# Designing a minibinder against a PadR family regulator

A tyrosine, projecting from a helix just beyond a pair of glycines, was the landmark of this binding site. It offered an aromatic ring for packing and a hydroxyl for hydrogen bonding. The target was a PadR family transcriptional regulator from Clavibacter michiganensis.

Target sequence: MSGVPTRQHPPERSFWNKAVLSLLVLHAIYAFERAHGYKVVSYLRDELALDVRGGTVYPLLNALETQGLLASIWLPGSGGPGRKEYYVTPDGKMELDRSCKTWFLFSETVSEALIKTAKEGGQ

Starting binder, 66 residues: DPDVKVLEDFEITTENGTLYYFVLKRKNGEPFSIVIVRRGKTITIYEYDESKEELADGIIQYFLSQ

Predicted structure:
């Protein structure tokens, strides 16, 4: 296979920070109960329409596990290699709940400010 | 055949090496994936006939565990 493809770097949508991504990753895995990494990537990209890739998500999953917010198991593959699946720990659930509360308070404040800007000719 | 479209790509770099992931589609075919792992001067290439999450995920996770 001589044709190793050239990487493509489409323009970034801008600045989704790691705190928001961490919250969304914890949420996704909690909602799925258990998930492998690509399922998380697909959810963020396809369901939430975020411009994120495995290059950001996989290291984040590893970091969350190191922090004790996620744990994992290796499952045997059916005729192939196994896979690593993550689940949210009790500490991870506490952090998810705390982060959701913080986000709702923050997002309400930001939304109120931006509504003034969005109304053309408002103030 | 040079008629290959890149559907998805990313890179993971660690102190021990670099992993590249691609999902590609031939004009007339199903999507497939390639994982390229570089460690020093050694390059290992994995290619799959279809985009199988479990196979690529396992290689990525093993790479990260090194």

All structures and effects described here are predictions from a structural model, plausible but not verified by experiment.

Initially, binder F10 on the first strand and D57, I60, Q61 and L64 on the helix surrounded that tyrosine, target Y58. Binder E8, D9 and E11 formed salt bridges with target R45, R53 and R7, respectively. Each candidate was made from the running best, beginning with this design.

## Candidate 1: L55Q and Q61S

With L55Q and Q61S in the binder helix, predicted binding was stronger. Binder Q61 had lain against target Y58, W74, K84 and Y86, hydrogen bonding to the last; the smaller serine kept only W74 and K84. Binder position 55 gave up target P81, which binder I59 now met. The contacts did not clearly explain the gain, but both mutations were carried forward.

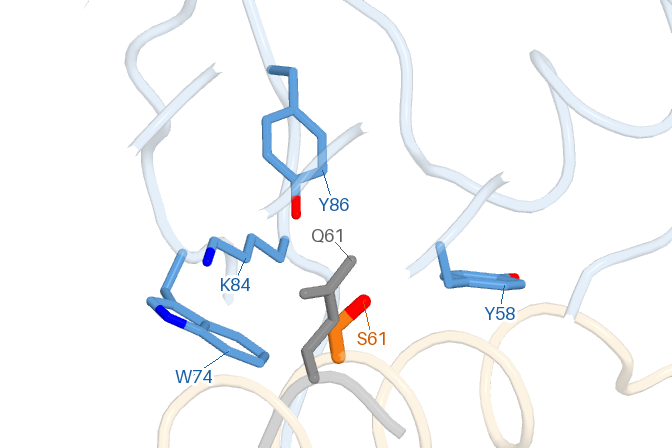
Q61S beside target Y58, W74, K84 and Y86, with the old side chain gray, the new one orange and target residues blue. In every panel, a dashed line is a polar contact in that particular model; the description keeps to bonds found in a majority of the models.

## Candidate 2: D9T, E11R and E53Q

D9T, E11R and E53Q were predicted to diminish binding. In the running best, binder D9 and E11 paired with target R7, and D9 hydrogen bonded to the backbone of target Q8 and H9. These interactions vanished and the binder shifted, plausibly because its strand no longer complemented the arginine's charge. Binder Q53 still touched target Y38, without the glutamate's hydrogen bond.

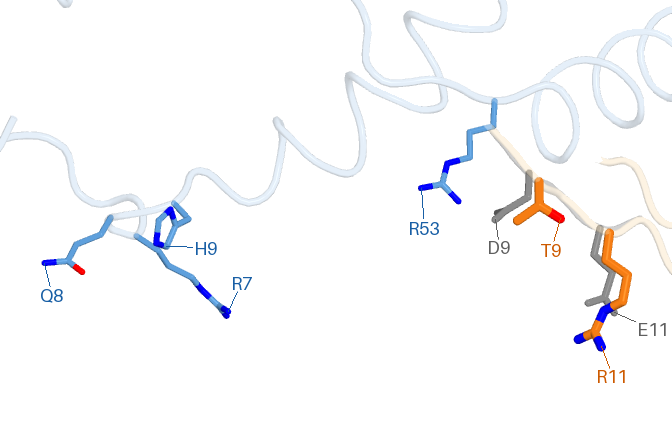
D9T and E11R with target R7, Q8, H9 and R53.

## Candidate 3: E11V and E54N

Combining E11V with E54N gave a predicted loss. Valine could not replace the salt bridge to target R7, and in the shifted complex binder D9 lost that arginine too. The helix gained contacts, including binder N54 against target Y38 and a salt bridge from binder E53 to target R83, but these apparently did not compensate.

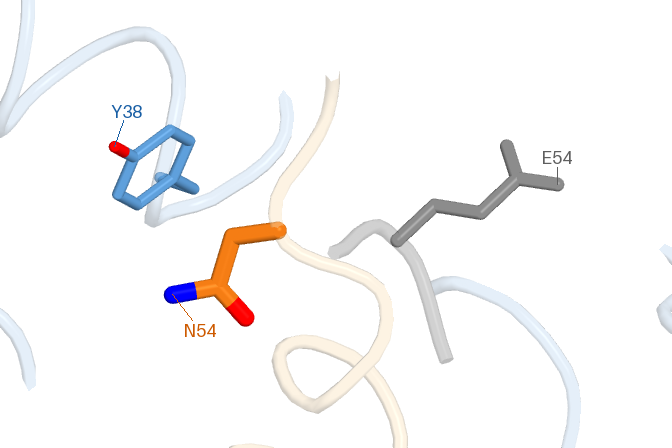
E54N near target Y38, with the old binder laid onto the new pose.

## Candidate 4: V6A and I60Q

V6A and I60Q were computed to be highly unfavorable, and the binder could not be placed reliably. Binder V6 had rested against target Q8, and binder I60 against target Y58. Putting a polar amide beside the aromatic ring may have spoiled hydrophobic packing, although its effect could not be separated from that of shortening the valine.

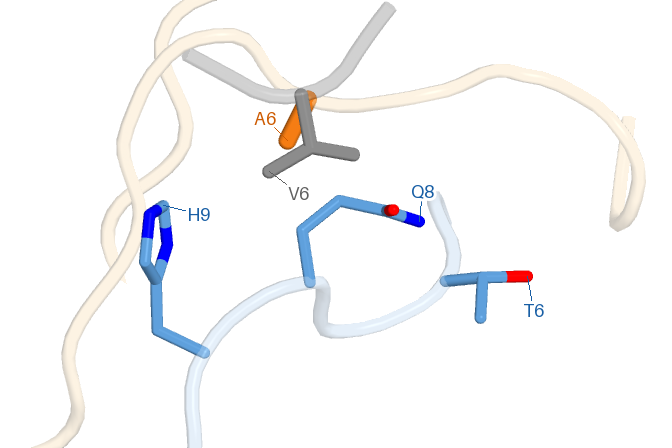
V6A beside target T6, Q8 and H9.

## Candidate 5: E11K, L24I and Y62H

Predicted binding was weaker with E11K, L24I and Y62H. Binder K11 lost the salt bridge to target R7, and binder D9 lost its hydrogen bonds to the target backbone. On the second strand, binder I24 let go of target P5, while binder H62 in the helix settled against target W74. As with arginine and valine, removing the acid at position 11 was a plausible contributor.

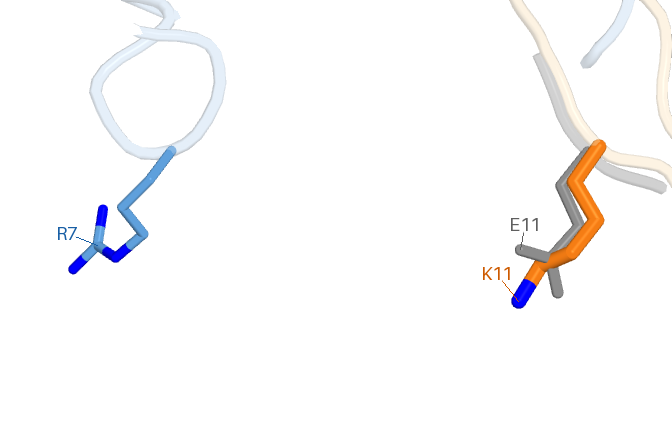
E11K and target R7.

## Candidate 6: S33A, K52P and I59V

S33A, K52P and I59V were expected to enhance affinity, and this candidate became the running best. Binder positions 33 and 52 made no lasting target contact before or after, and V59 retained the isoleucine's contact with target P81. Proline can suit the beginning of a helix, so the benefit may have arisen within the binder's fold, but no mutation was tested alone.

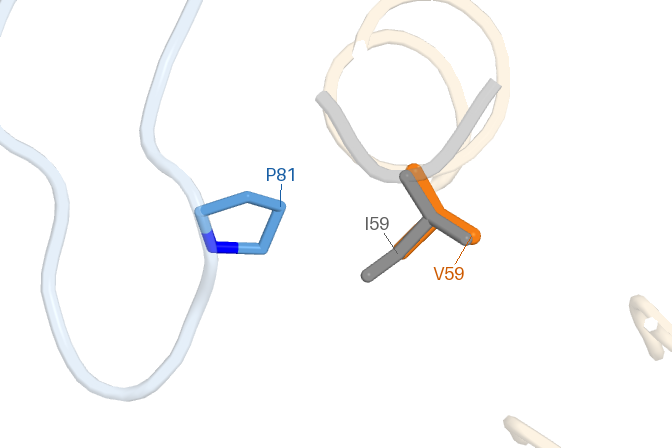
I59V next to target P81.

## Candidate 7: D9P, A33L and Y62R

D9P, A33L and Y62R were expected to reduce affinity sharply, and no dependable complex emerged. Binder D9 had engaged target R7, Q8 and H9 while its backbone hydrogen bonded to target R53. Proline lacks both the carboxylate and the backbone NH, and often distorts strands. Binder Y62 had lain against target W74 and P81, so losing its ring could also have mattered.

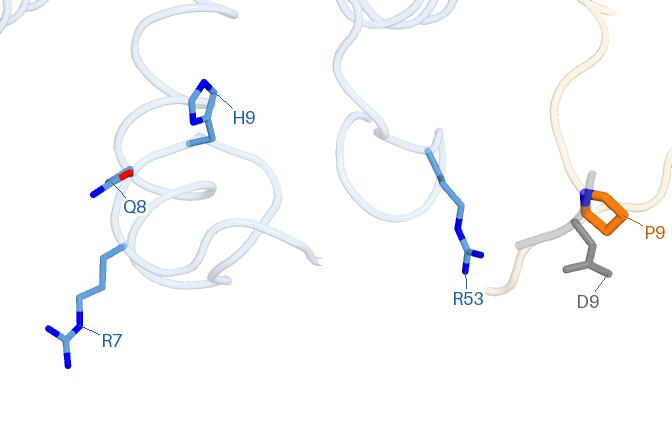
D9P among target R7, Q8, H9 and R53.

## Candidate 8: F22D, D57Y and L64Y

F22D, D57Y and L64Y brought a large predicted loss, leaving the binding mode uncertain. Binder D57 had hydrogen bonded to target Y58 and the backbone of target G37 and Y38, an arrangement that a bulky tyrosine probably could not reproduce. The other mutations altered packing residues: binder F22 had met target P5 and R7, and binder L64 had met target Y58.

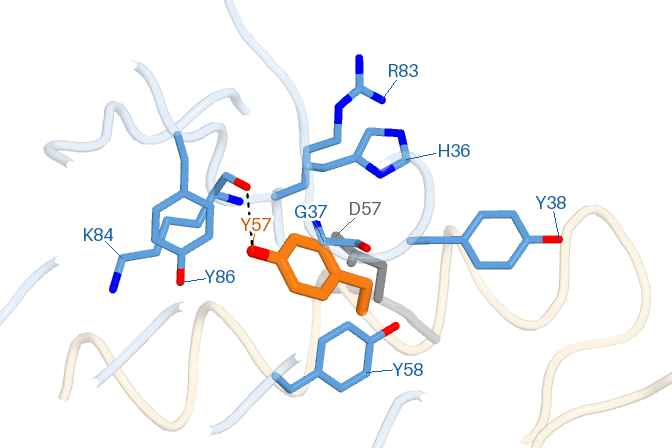
D57Y with target H36, G37, Y38, Y58 and nearby residues.

## Candidate 9: I36V, E53P and E54D

Together, I36V, E53P and E54D were computed to be unfavorable. Binder V36 rested on target V4 and binder P53 stayed against target Y38, but binder D54 lost the salt bridge that glutamate had made with target R83, perhaps for lack of reach. The hydrogen bond from binder S65 to target K84 also disappeared.

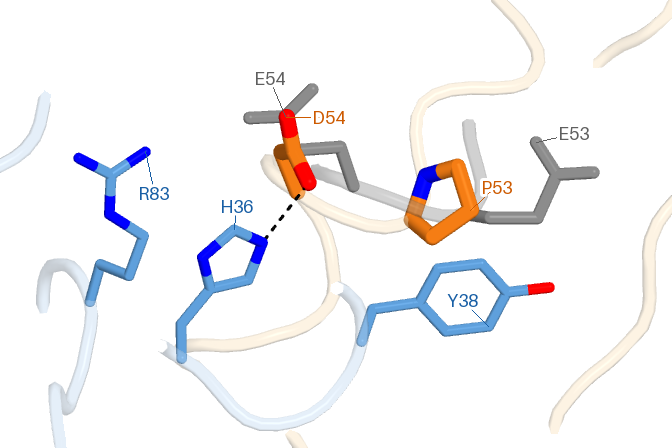
E54D and E53P near target H36, Y38 and R83.

## Candidate 10: V6H, D9T and F10H

With V6H, D9T and F10H on the first strand, predicted binding was far weaker, and the model found no convincing placement. Binder F10 had covered target G54, G55 and Y58. Glycines leave a helix surface open to a flat hydrophobic ring, which the more polar histidine may have mimicked poorly. Replacing binder D9 and V6, both partners of target Q8, could have added to the cost.

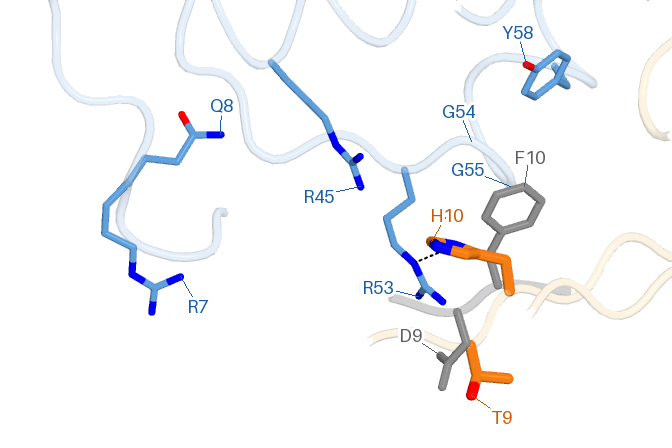
F10H and D9T with target residues including R7, R53, G54, G55 and Y58.

## Candidate 11: E8D, D9E and E53P

E8D, D9E and E53P were predicted to diminish binding. Binder D8 kept the salt bridge to target R45, but binder E9 lost target R7, Q8 and H9, retaining only its backbone hydrogen bond to target R53. This suggested that length mattered at position 9 as well as charge. Binder P53 also left target Y38, and binder S65 lost its bond to target K84.

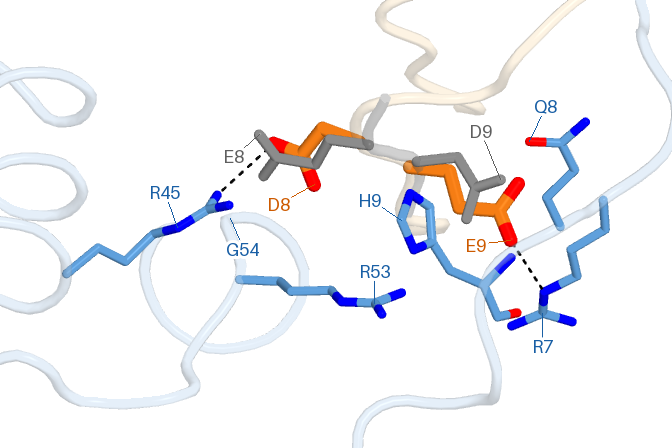
D9E and E8D with target R7, Q8, H9, R45, R53 and G54.

## Candidate 12: F10N and E11D

The pair F10N and E11D produced a large predicted loss. Binder N10 made new hydrogen bonds to target R53 and the backbone of target G55, but no longer covered target G54 or Y58. Binder D11, though still acidic, did not hold target R7. The added polar contacts seemed a poor exchange for aromatic packing and a salt bridge.

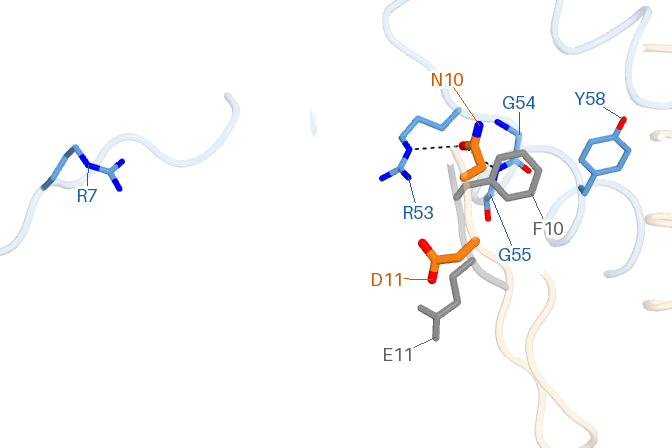
F10N and E11D beside target R7, R53, G54, G55 and Y58.

## Candidate 13: P31K and R39K

P31K and R39K were predicted to boost binding, and both entered the running best. These positions on the binder's third strand had no persistent contact with the target in either form, so the interface offered no explanation. Removing a proline may have made the strand more regular.

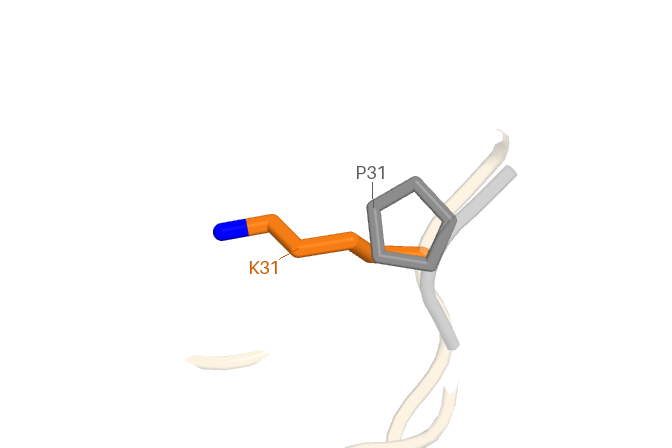
P31K, with no target residue close enough to be drawn.

## Candidate 14: E53Y and I60D

For E53Y and I60D, predicted binding was much weaker, with no trustworthy bound arrangement. Binder E53 had touched target Y38, and binder I60 had flanked target Y58. Burying a carboxylate against a ring is generally costly. Like I60Q, this hinted that position 60 needed a nonpolar side chain, though each came with another mutation.

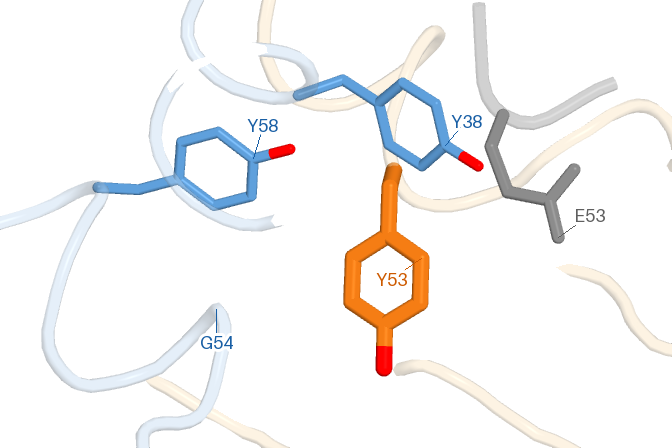
E53Y with target Y38, G54 and Y58.

## Candidate 15: D57F and G58F

The adjacent helix mutations D57F and G58F were computed to be strongly unfavorable, and the binder's position became uncertain. Phenylalanine could not supply the side-chain hydrogen bonds of binder D57. Binder G58 had just grazed target W74, P81 and G82, so a ring there may also have crowded the interface.

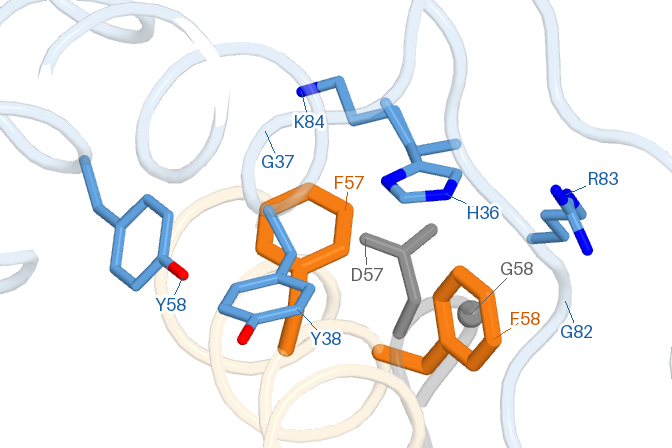
D57F and G58F among target H36, G37, Y38, Y58, G82, R83 and K84.

## Candidate 16: N28S, K41E and S51D

N28S, K41E and S51D yielded a predicted gain and were carried forward. None of these binder loop positions engaged the target steadily, before or after, although binder E54 gained packing against target H36. A more negative binder may have suited this arginine-rich site, but direct contacts did not establish a cause.

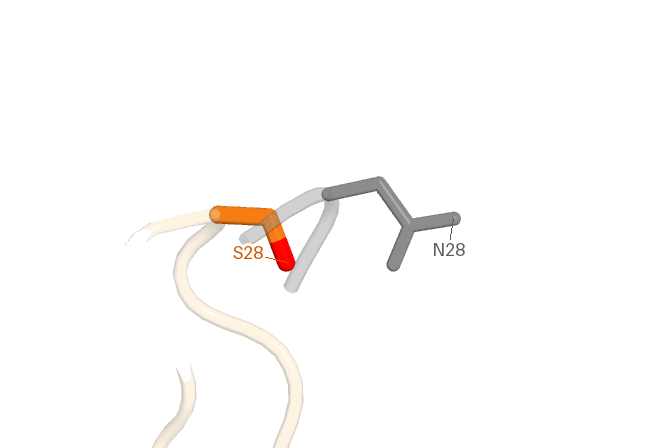
N28S, with no target residue near enough to show.

## Candidate 17: F10R and Y20V

F10R and Y20V were expected to reduce affinity greatly, and no reliable complex was obtained. Arginine replaced the ring over target G54, G55 and Y58 with a positive charge near target R53. Like histidine and asparagine, it probably suited that surface less well than phenylalanine. Binder Y20 had no stable target contact, but may have supported the fold.

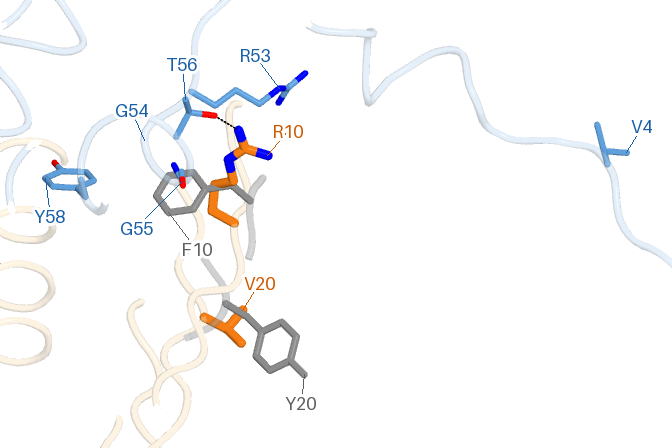
F10R and Y20V with target V4, R53, G54, G55, T56 and Y58.

## The overall best design

Candidate 16 was the overall best, with far stronger predicted binding than the start. It carried N28S, P31K, S33A, R39K, K41E, S51D, K52P, L55Q, I59V and Q61S.

Final sequence: DPDVKVLEDFEITTENGTLYYFVLKRKSGEKFAIVIVRKGETITIYEYDEDPEEQADGVISYFLSQ

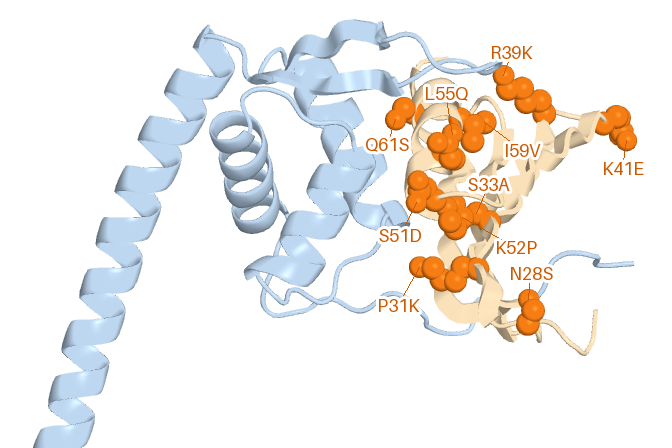
The whole final complex, with the target pale blue, the binder pale orange and side chains that differ from the start as orange spheres.

## What this target wanted from a binder

The predictions favored a hydrophobic rim around target Y58, made of an aromatic ring at binder F10 and aliphatic side chains at I60 and L64. Beside it, the short carboxylate of binder D57 hydrogen bonded to target Y58 and the backbone of target G37 and Y38. At the edges, binder I12, F22 and Y62 covered target prolines, binder E53 and E54 met target Y38, and the small binder residues S61 and S65 met target K84.

They also favored an acidic first strand, with binder E8 paired to target R45. Every candidate that replaced binder D9 or E11 was a predicted loss, although their salt bridges to target R7 were absent from the final model.

The predictions argued against polar side chains at binder positions 10 and 60, aromatic rings at 57 and positive charge at 11. Predicted gains came from combinations that preserved these positions and changed the periphery or scaffold. Because mutations always came in groups, each preference at a single position remained an inference.